**What a DUF2007 surface asked of a small helical binder**

The target was a DUF2007 domain-containing protein from Bacillota, and we begin on the surface the binder covered: a strand, one face of a helix and the loops beside them, mostly oily, with a few charged and polar residues around the rim. Every structure and every binding outcome described here was computed, not measured, so whether any of these designs really binds is unknown.

Target sequence: MWTVVYIAPNRARAETLKEKLVSEGVLVTIRSAGVPHQNSGGAVEILVPESEAEEAHEILTSTVLV

Starting binder, 87 residues: SPEAERLIRKIEEGIKEFEELVNYLDEKGLIDDKATADLRGFATGVKSFLNKAKREKDEEEKVAVLKMIFRVLSFWVGQLIKHKEEN

Computed backbone of the complex, before any changes:
Amino acid sequence: MWTVVYIAPNRARAETLKEKLVSEGVLVTIRSAGVPHQNSGGAVEILVPESEAEEAHEILTSTVLV
Amino acid sequence: SPEAERLIRKIEEGIKEFEELVNYLDEKGLIDDKATADLRGFATGVKSFLNKAKREKDEEEKVAVLKMIFRVLSFWVGQLIKHKEEN
Repeated sequence: MWTVVYIAPNRARAETLKEKLVSEGVLVTIRSAGVPHQNSGGAVEILVPESEAEEAHEILTSTVLV
Repeated sequence: SPEAERLIRKIEEGIKEFEELVNYLDEKGLIDDKATADLRGFATGVKSFLNKAKREKDEEEKVAVLKMIFRVLSFWVGQLIKHKEEN
């Protein structure tokens, strides 16, 4: 149901991108990237419902690639 | 395992391609400083995630995480290639 659309280097960047996606009406969750039993050293996954993945990709692409 | 090792090599090659694309786009002025920093941050996150996945002892979980890393990386490499071709 949920899919990863971006990997951020830290939580602060992930929160910023999450805020952009939420402002566009996309449901978003962030979580520490990596294997289940370990902290990933700060990398953070951005996840959206699969039904919203195309829209999320468009928003992220236009946000990141300026 | 042979599958995990293959995925790791593909991800490492993909990271190299991604970083070369970012450098090219930056050099040509096709992305600004904010975009460059963001994309380099993505590469840093992928490298960190890859390193954590390499240490995973559960083979099925390791392969699943590596597949997810490769999928996300491949999408963004594709976006950079498209951006380069449109400019």

On the target, the strand offered V4, Y6 and I7, the helix offered H57, L60, T61, V64 and L65, and R13 and E45 supplied charge. The binder met them with two helices. From helix 2, D38, L39, F42 and F49 reached the target; from helix 3, M68, R71, V72, F75, W76, Q79, L80 and H83 did. Each variant below was compared with the reference, meaning the best design up to that point.

1. The first variant carried E56->F/M68->Y. In the starting design, E56, in a binder loop, had no steady target contact, while M68, on helix 3, lay against the target's V4. Affinity for the target after E56->F/M68->Y: reduced, by prediction. The model gave no trustworthy placement for this variant, so its new contacts could not be read. Tyrosine is bulkier and more polar than methionine, which may have suited V4 poorly, but the two changes were not separated. The reference stayed as it was.

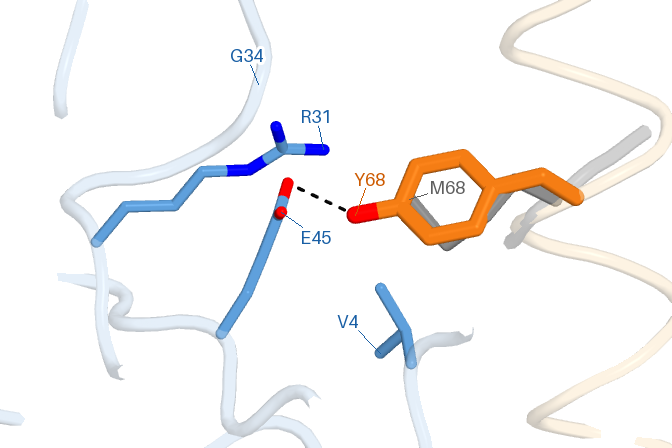
Close-up of M68->Y near target residues V4, R31, G34 and E45, with the old side chain in gray, the new one in orange and the target's residues in blue. The close-ups each come from a single predicted structure, whose polar contacts are dashed; the text goes by what most predictions agree on, which may be fewer bonds.

2. Next came K52->V, on helix 2. The lysine had only grazed the target's V35 and Q38. Note on K52->V: predicted binding went up. The valine settled against G34, V35 and S40. A small oily side chain probably matched V35 better than a charged one. This variant became the reference.

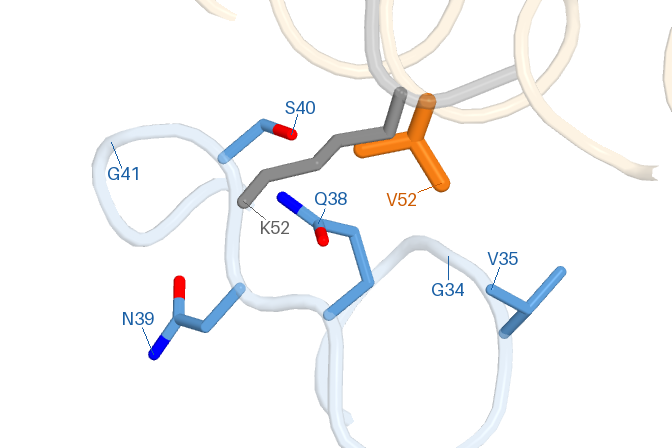
Close-up of K52->V with target residues G34, V35, Q38, N39, S40 and G41.

3. The third variant was I31->F/E61->K. I31, in a loop, had lightly touched L65 and V66 of the target; E61, on helix 3, had no steady contact. What I31->F/E61->K produced, where the target was concerned, was weaker predicted binding. F31 did pack against L65, and the binder's A35 picked up V66, but V52 and E56 both let go of V35. K61 still had no steady partner. Those lost contacts may have outweighed the gains. The reference was kept.

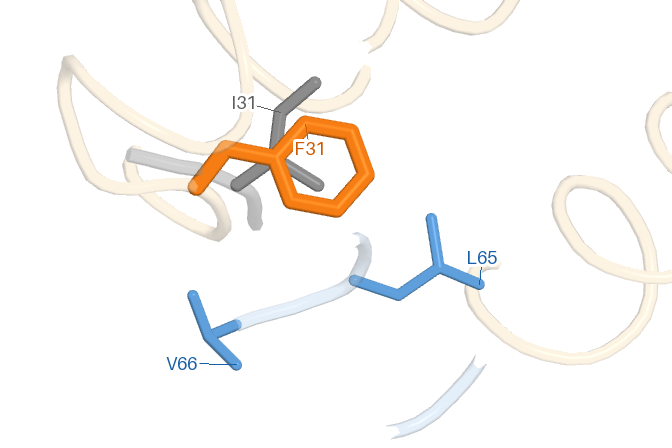
Close-up of I31->F with target residues L65 and V66.

4. Then I31->V/F42->L/R71->F. I31 had only brushed L65 and V66, F42 on helix 2 had packed against Y6 and I7, and the side chain of R71 on helix 3 had hydrogen-bonded to T3 and to the backbone of V4. Scored I31->V/F42->L/R71->F. Computed verdict: a large loss. L42 kept Y6 and I7, and V31 still touched L65, but F71 found no steady contact. Phenylalanine's side chain cannot make hydrogen bonds like those of arginine, a likely part of the loss, though three changes came together. The reference did not move.

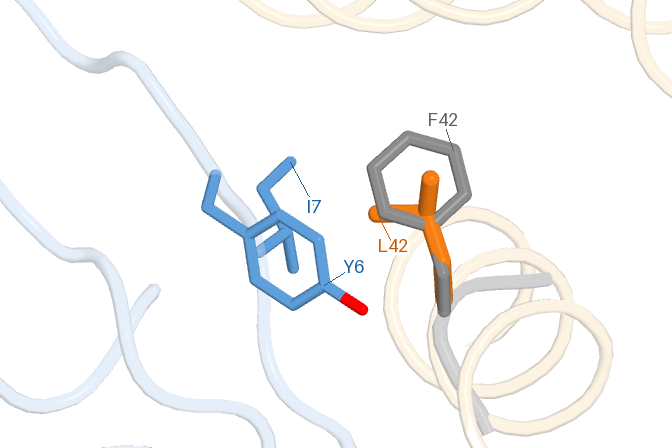
Close-up of F42->L with target residues Y6 and I7.

5. The fifth variant made one change, S48->D, on helix 2, where the serine had rested on the target's S40. S48->D left the design, as modelled, an equally good binder. The aspartate only skimmed S40 and G41. With no charged partner in contact, the new negative charge probably had little to work with. The reference was retained.

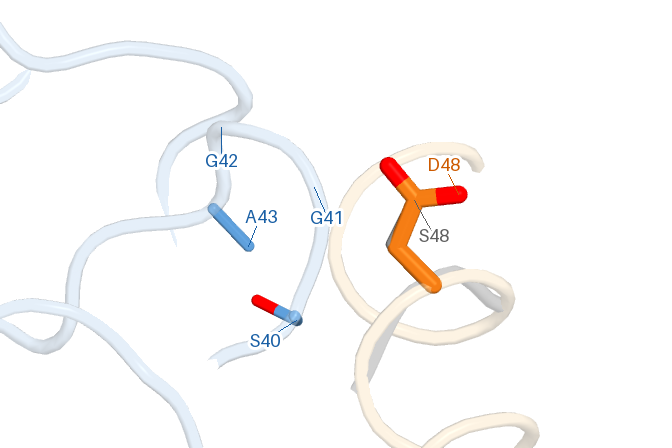
Close-up of S48->D with target residues S40, G41, G42 and A43.

6. Variant six was V46->T/E56->Q. V46, on helix 2, had packed against I7, and E56 by now lay against V35. Affinity for the target after V46->T/E56->Q: reduced, according to the model. T46 merely brushed I7, Q56 held on to V35, and V52 lost V35. Threonine's hydroxyl was perhaps a poorer match for oily I7, but the pair left that unproven. The reference stood.

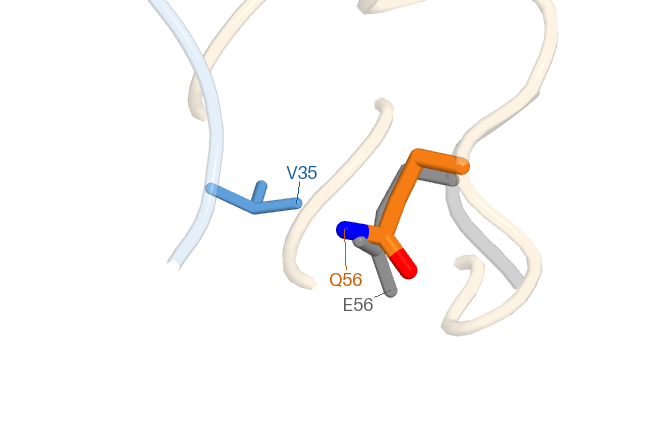
Close-up of E56->Q with target residue V35.

7. K34->L/F49->L followed, both on helix 2. K34 had sat close to R13, positive beside positive, and F49 had covered I7, A33, G34 and E45. Note on K34->L/F49->L: predicted binding stayed about where it was. L34 had no steady contact. L49 kept A33 and G34 and added S40, but lost I7 and E45, and V46 lost I7 as well. Relief from the like charges may have paid for the lost packing. The reference was unchanged.

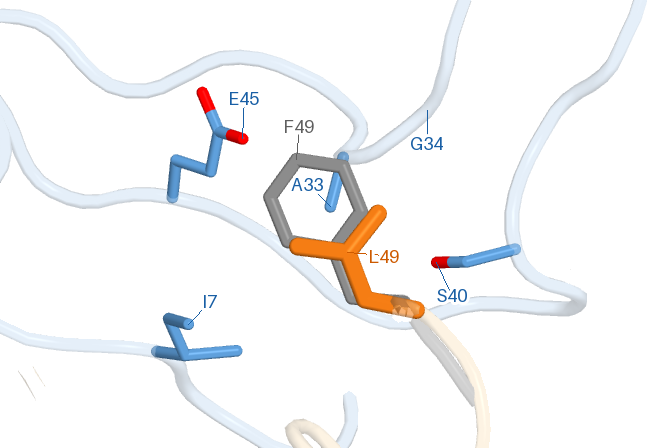
Close-up of F49->L with target residues I7, A33, G34, S40 and E45.

8. The eighth variant was M68->Q/Q79->Y, both on helix 3. M68 had packed against V4, and the side chain of Q79 had hydrogen-bonded to T61. What M68->Q/Q79->Y produced, where the target was concerned, was much weaker predicted binding. Q68 only grazed W2, T3 and V4. Y79 packed on T61 and L65, and R71 formed a salt bridge with the target's E50 while giving up its bond to the V4 backbone. A polar amide probably suited V4 less well than methionine, though the blame could not be divided. The reference remained.

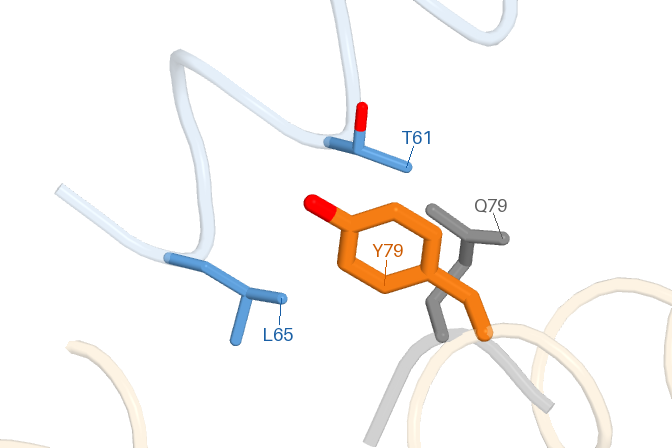
Close-up of Q79->Y with target residues T61 and L65.

9. V46->S/F75->Q came next. V46 had packed on I7, and F75, on helix 3, had packed on the target's H57. Scored V46->S/F75->Q. Predicted verdict: a large loss. S46 and Q75 each kept only a glancing touch on those partners. T44 gained P9, while Q79 traded its hydrogen bond to T61 for simple packing. Two oily side chains had become polar ones, and that may have thinned the interface. The reference was kept.

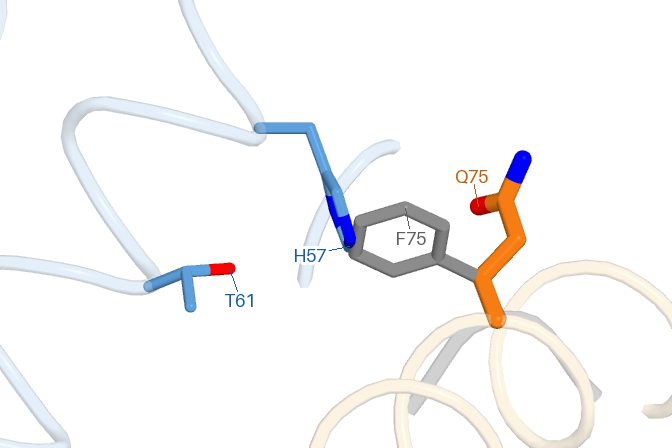
Close-up of F75->Q with target residues H57 and T61.

10. The tenth variant tested W76->T alone. W76, in the middle of helix 3's contact face, had packed on Y6, L60 and T61, and its side chain had hydrogen-bonded to the backbone of V5. W76->T left the design, by prediction, a far weaker binder. No reliable pose emerged. Threonine is much smaller and has no aromatic ring, so it probably could not cover that oily ground. The reference held.

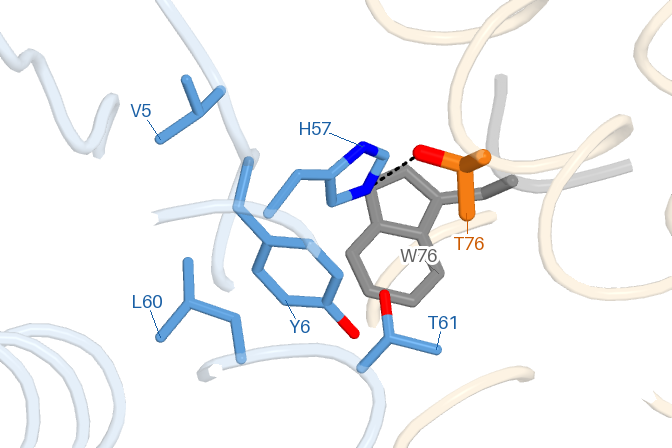
Close-up of W76->T with target residues V5, Y6, H57, L60 and T61.

11. P2->L/D32->N paired a helix 1 residue without steady target contact with a loop residue, D32, that had barely met V66. Affinity for the target after P2->L/D32->N: improved, by prediction. L2 still had no steady contact, but N32 packed on V66 and shared a backbone-to-backbone hydrogen bond with it. V66 ended the modelled target chain, so removing a negative charge beside that chain end may have helped. Both changes went into the new reference.

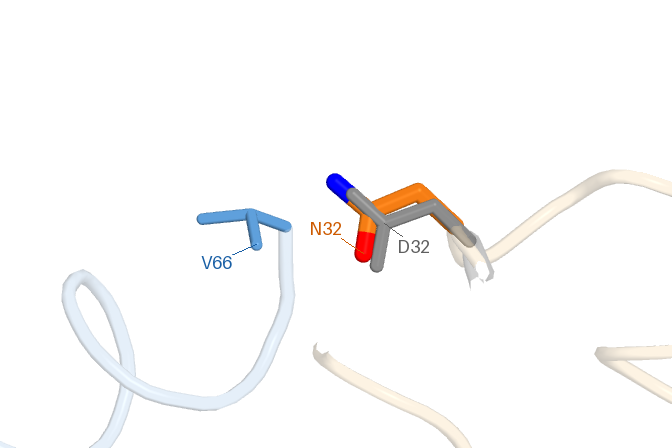
Close-up of D32->N with target residue V66.

12. K34->S/E61->T/V72->A was next. K34 had sat near R13 with like charge, E61 had packed on P36, and V72, on helix 3, had packed on V4 and I7. Note on K34->S/E61->T/V72->A: predicted binding went down sharply. S34 and T61 had no steady contact, and A72 only brushed V4. Alanine was probably too small to fill the space valine had filled, though the three changes were not tested apart. The reference carried on.

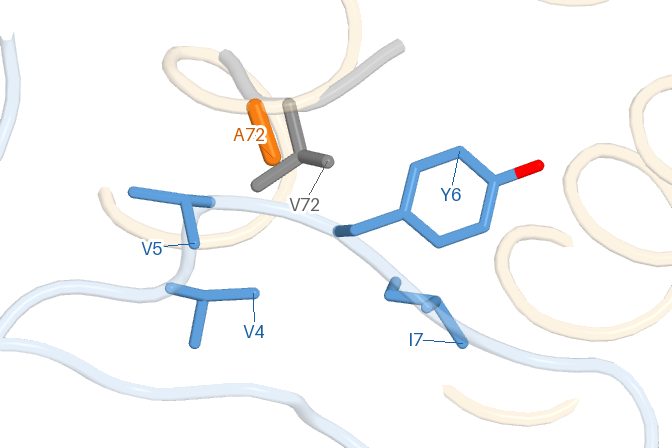
Close-up of V72->A with target residues V4, V5, Y6 and I7.

13. F75->T/W76->F/L80->M changed three helix 3 residues. F75 had packed on H57, W76 had held Y6, L60, T61 and the V5 backbone, and L80 had packed on L65. What F75->T/W76->F/L80->M produced, where the target was concerned, was much weaker predicted binding. T75 and M80 kept their partners, but F76 kept only Y6, and Q79 lost its hydrogen bond to T61. Phenylalanine is smaller than tryptophan and cannot hydrogen-bond through its side chain, a plausible share of the damage. The reference stayed put.

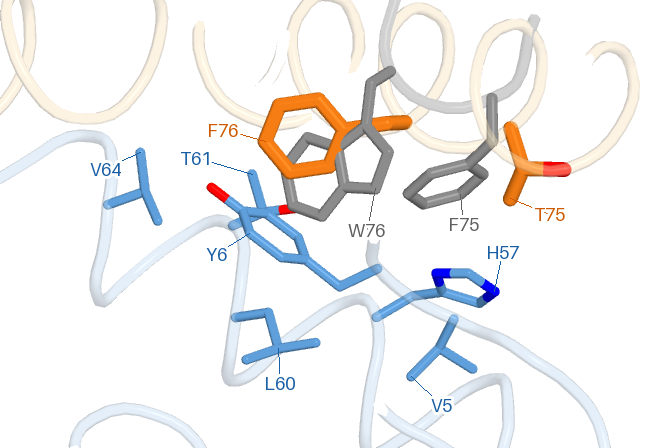
Close-up of W76->F and F75->T with target residues V5, Y6, H57, L60, T61 and V64.

14. Then D38->N/S48->D/F49->R, all on helix 2. D38 had made a salt bridge with R13, S48 had barely touched A43, and F49 had packed on I7, A33, G34 and E45. Scored D38->N/S48->D/F49->R. Modelled verdict: a gain. N38 hydrogen-bonded to R13 and to the V64 backbone through its side chain, and to Y6 through its own backbone. R49 kept I7 and A33 and formed a salt bridge with E45. D48 only brushed G42 and A43. Opposite charges at R49 and E45 were a likely help, but D38->N was never separated from F49->R. All three changes entered the reference.

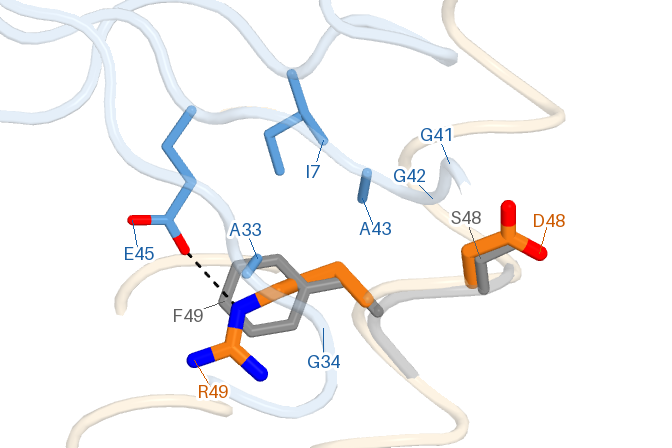
Close-up of F49->R and S48->D with target residues I7, A33, G34, G41, G42, A43 and E45.

15. V72->T/F75->M returned to helix 3, where V72 had packed on V4 and I7, and F75 on H57. V72->T/F75->M left the design, as computed, a far weaker binder. Yet T72 still packed on I7 and its side chain hydrogen-bonded to the V4 backbone, and M75 stayed on H57. Q79 lost its bond to T61, but the contacts did not really explain so large a drop. The reference was untouched.

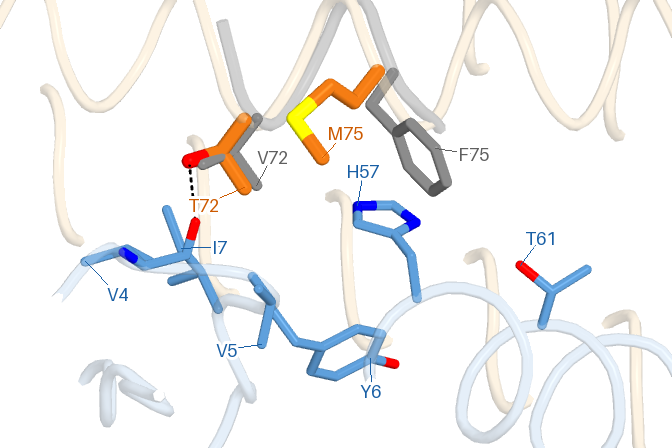
Close-up of V72->T and F75->M with target residues V4, V5, Y6, I7, H57 and T61.

16. R49->K/L80->N followed. R49 had packed on I7 and A33 and paired with E45; L80 had only grazed L65. Affinity for the target after R49->K/L80->N: greatly reduced, by prediction. No dependable pose came back. Lysine keeps arginine's positive charge, so charge alone did not account for the result, and polar N80 near oily L65 may have contributed. The reference was preserved.

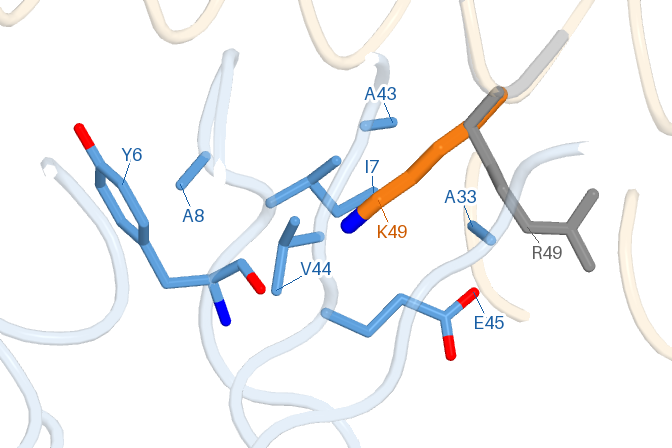
Close-up of R49->K, laid onto the earlier design's pose, with target residues Y6, I7, A8, A33, A43, V44 and E45.

17. V46->T was now tried by itself, with V46 still packed on I7. Note on V46->T: predicted binding went down. T46 barely touched I7. The simplest inference was that a hydroxyl in place of a methyl group weakened an oily contact. The reference was not replaced.

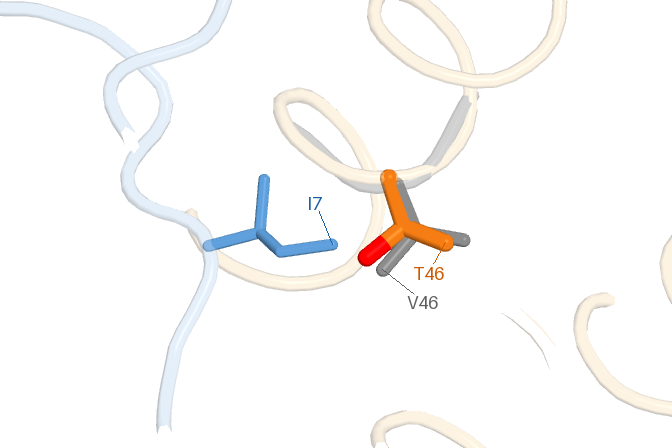
Close-up of V46->T with target residue I7.

18. A35->L/M68->F enlarged one side chain on each contacting helix. A35 had packed on L65, and M68 on V4. What A35->L/M68->F produced, where the target was concerned, was much weaker predicted binding. L35 kept L65, and F68 kept V4 and added E45. But N38 lost its backbone bond to Y6 and its side chain's hold on V64. The added bulk may have disturbed helix 2. The reference again stayed.

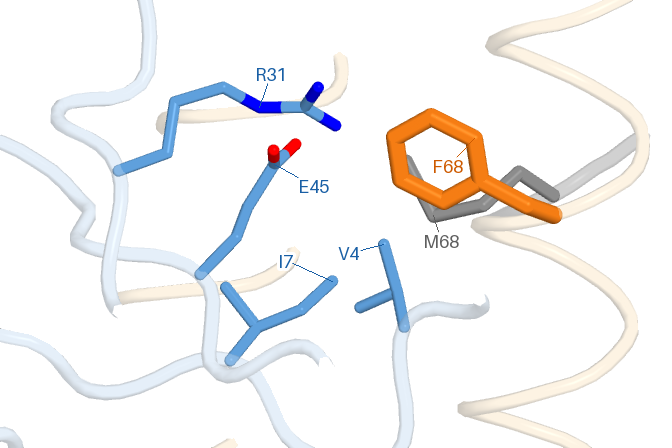
Close-up of M68->F with target residues V4, I7, R31 and E45.

The overall best was therefore the design from variant 14, carrying P2->L, D32->N, D38->N, S48->D, F49->R and K52->V. It was predicted to bind far better than the start, with a confidently modelled interface.

Best design: SLEAERLIRKIEEGIKEFEELVNYLDEKGLINDKATANLRGFATGVKDRLNVAKREKDEEEKVAVLKMIFRVLSFWVGQLIKHKEEN

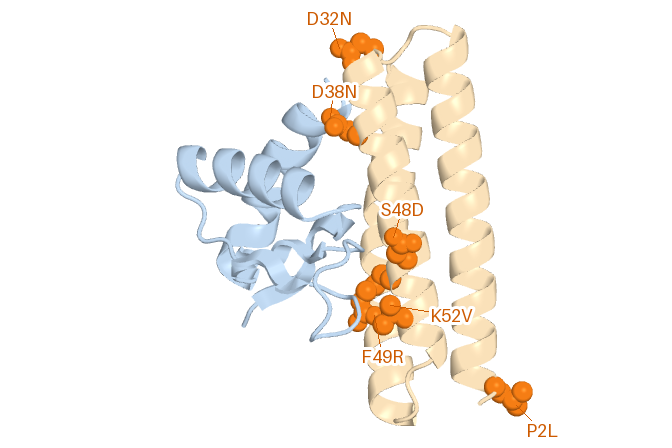
The whole final complex, with the target in pale blue, the binder in pale orange and the side chains that differ from the start as orange spheres.

So what did this target want? The predictions favored a broad oily face on helix 3, centered on W76. Its loss alone was costly, so a large aromatic able to reach Y6, L60 and T61 and to bond with the V5 backbone looked like the safest choice. Around it, they favored keeping M68 over V4, V72 over V4 and I7, and F75 over H57. Every replacement tried at those three positions fared worse, but always alongside other changes. The same caution applied to R71 and Q79, whose hydrogen bonds reached T3, V4 and T61.

On helix 2, position 46 called for an oily side chain against I7; threonine alone was enough to weaken predicted binding. Position 52 favored valine over lysine, although that valine had no lasting contact in the final model. Position 49 was subtler. Leucine passed without a clear effect, arginine came with a gain and a salt bridge to E45, and lysine came with a large loss, each in company. Asparagine at 38 and at 32 arrived with gains too, but neither was isolated. S48->D was neutral when tested alone.

What to avoid, then, was shrinking W76, putting polar groups against I7, and adding bulk where the helices already fit closely, the last a more tentative lesson. New contacts were no guarantee either: several variants gained them and were still predicted to bind worse.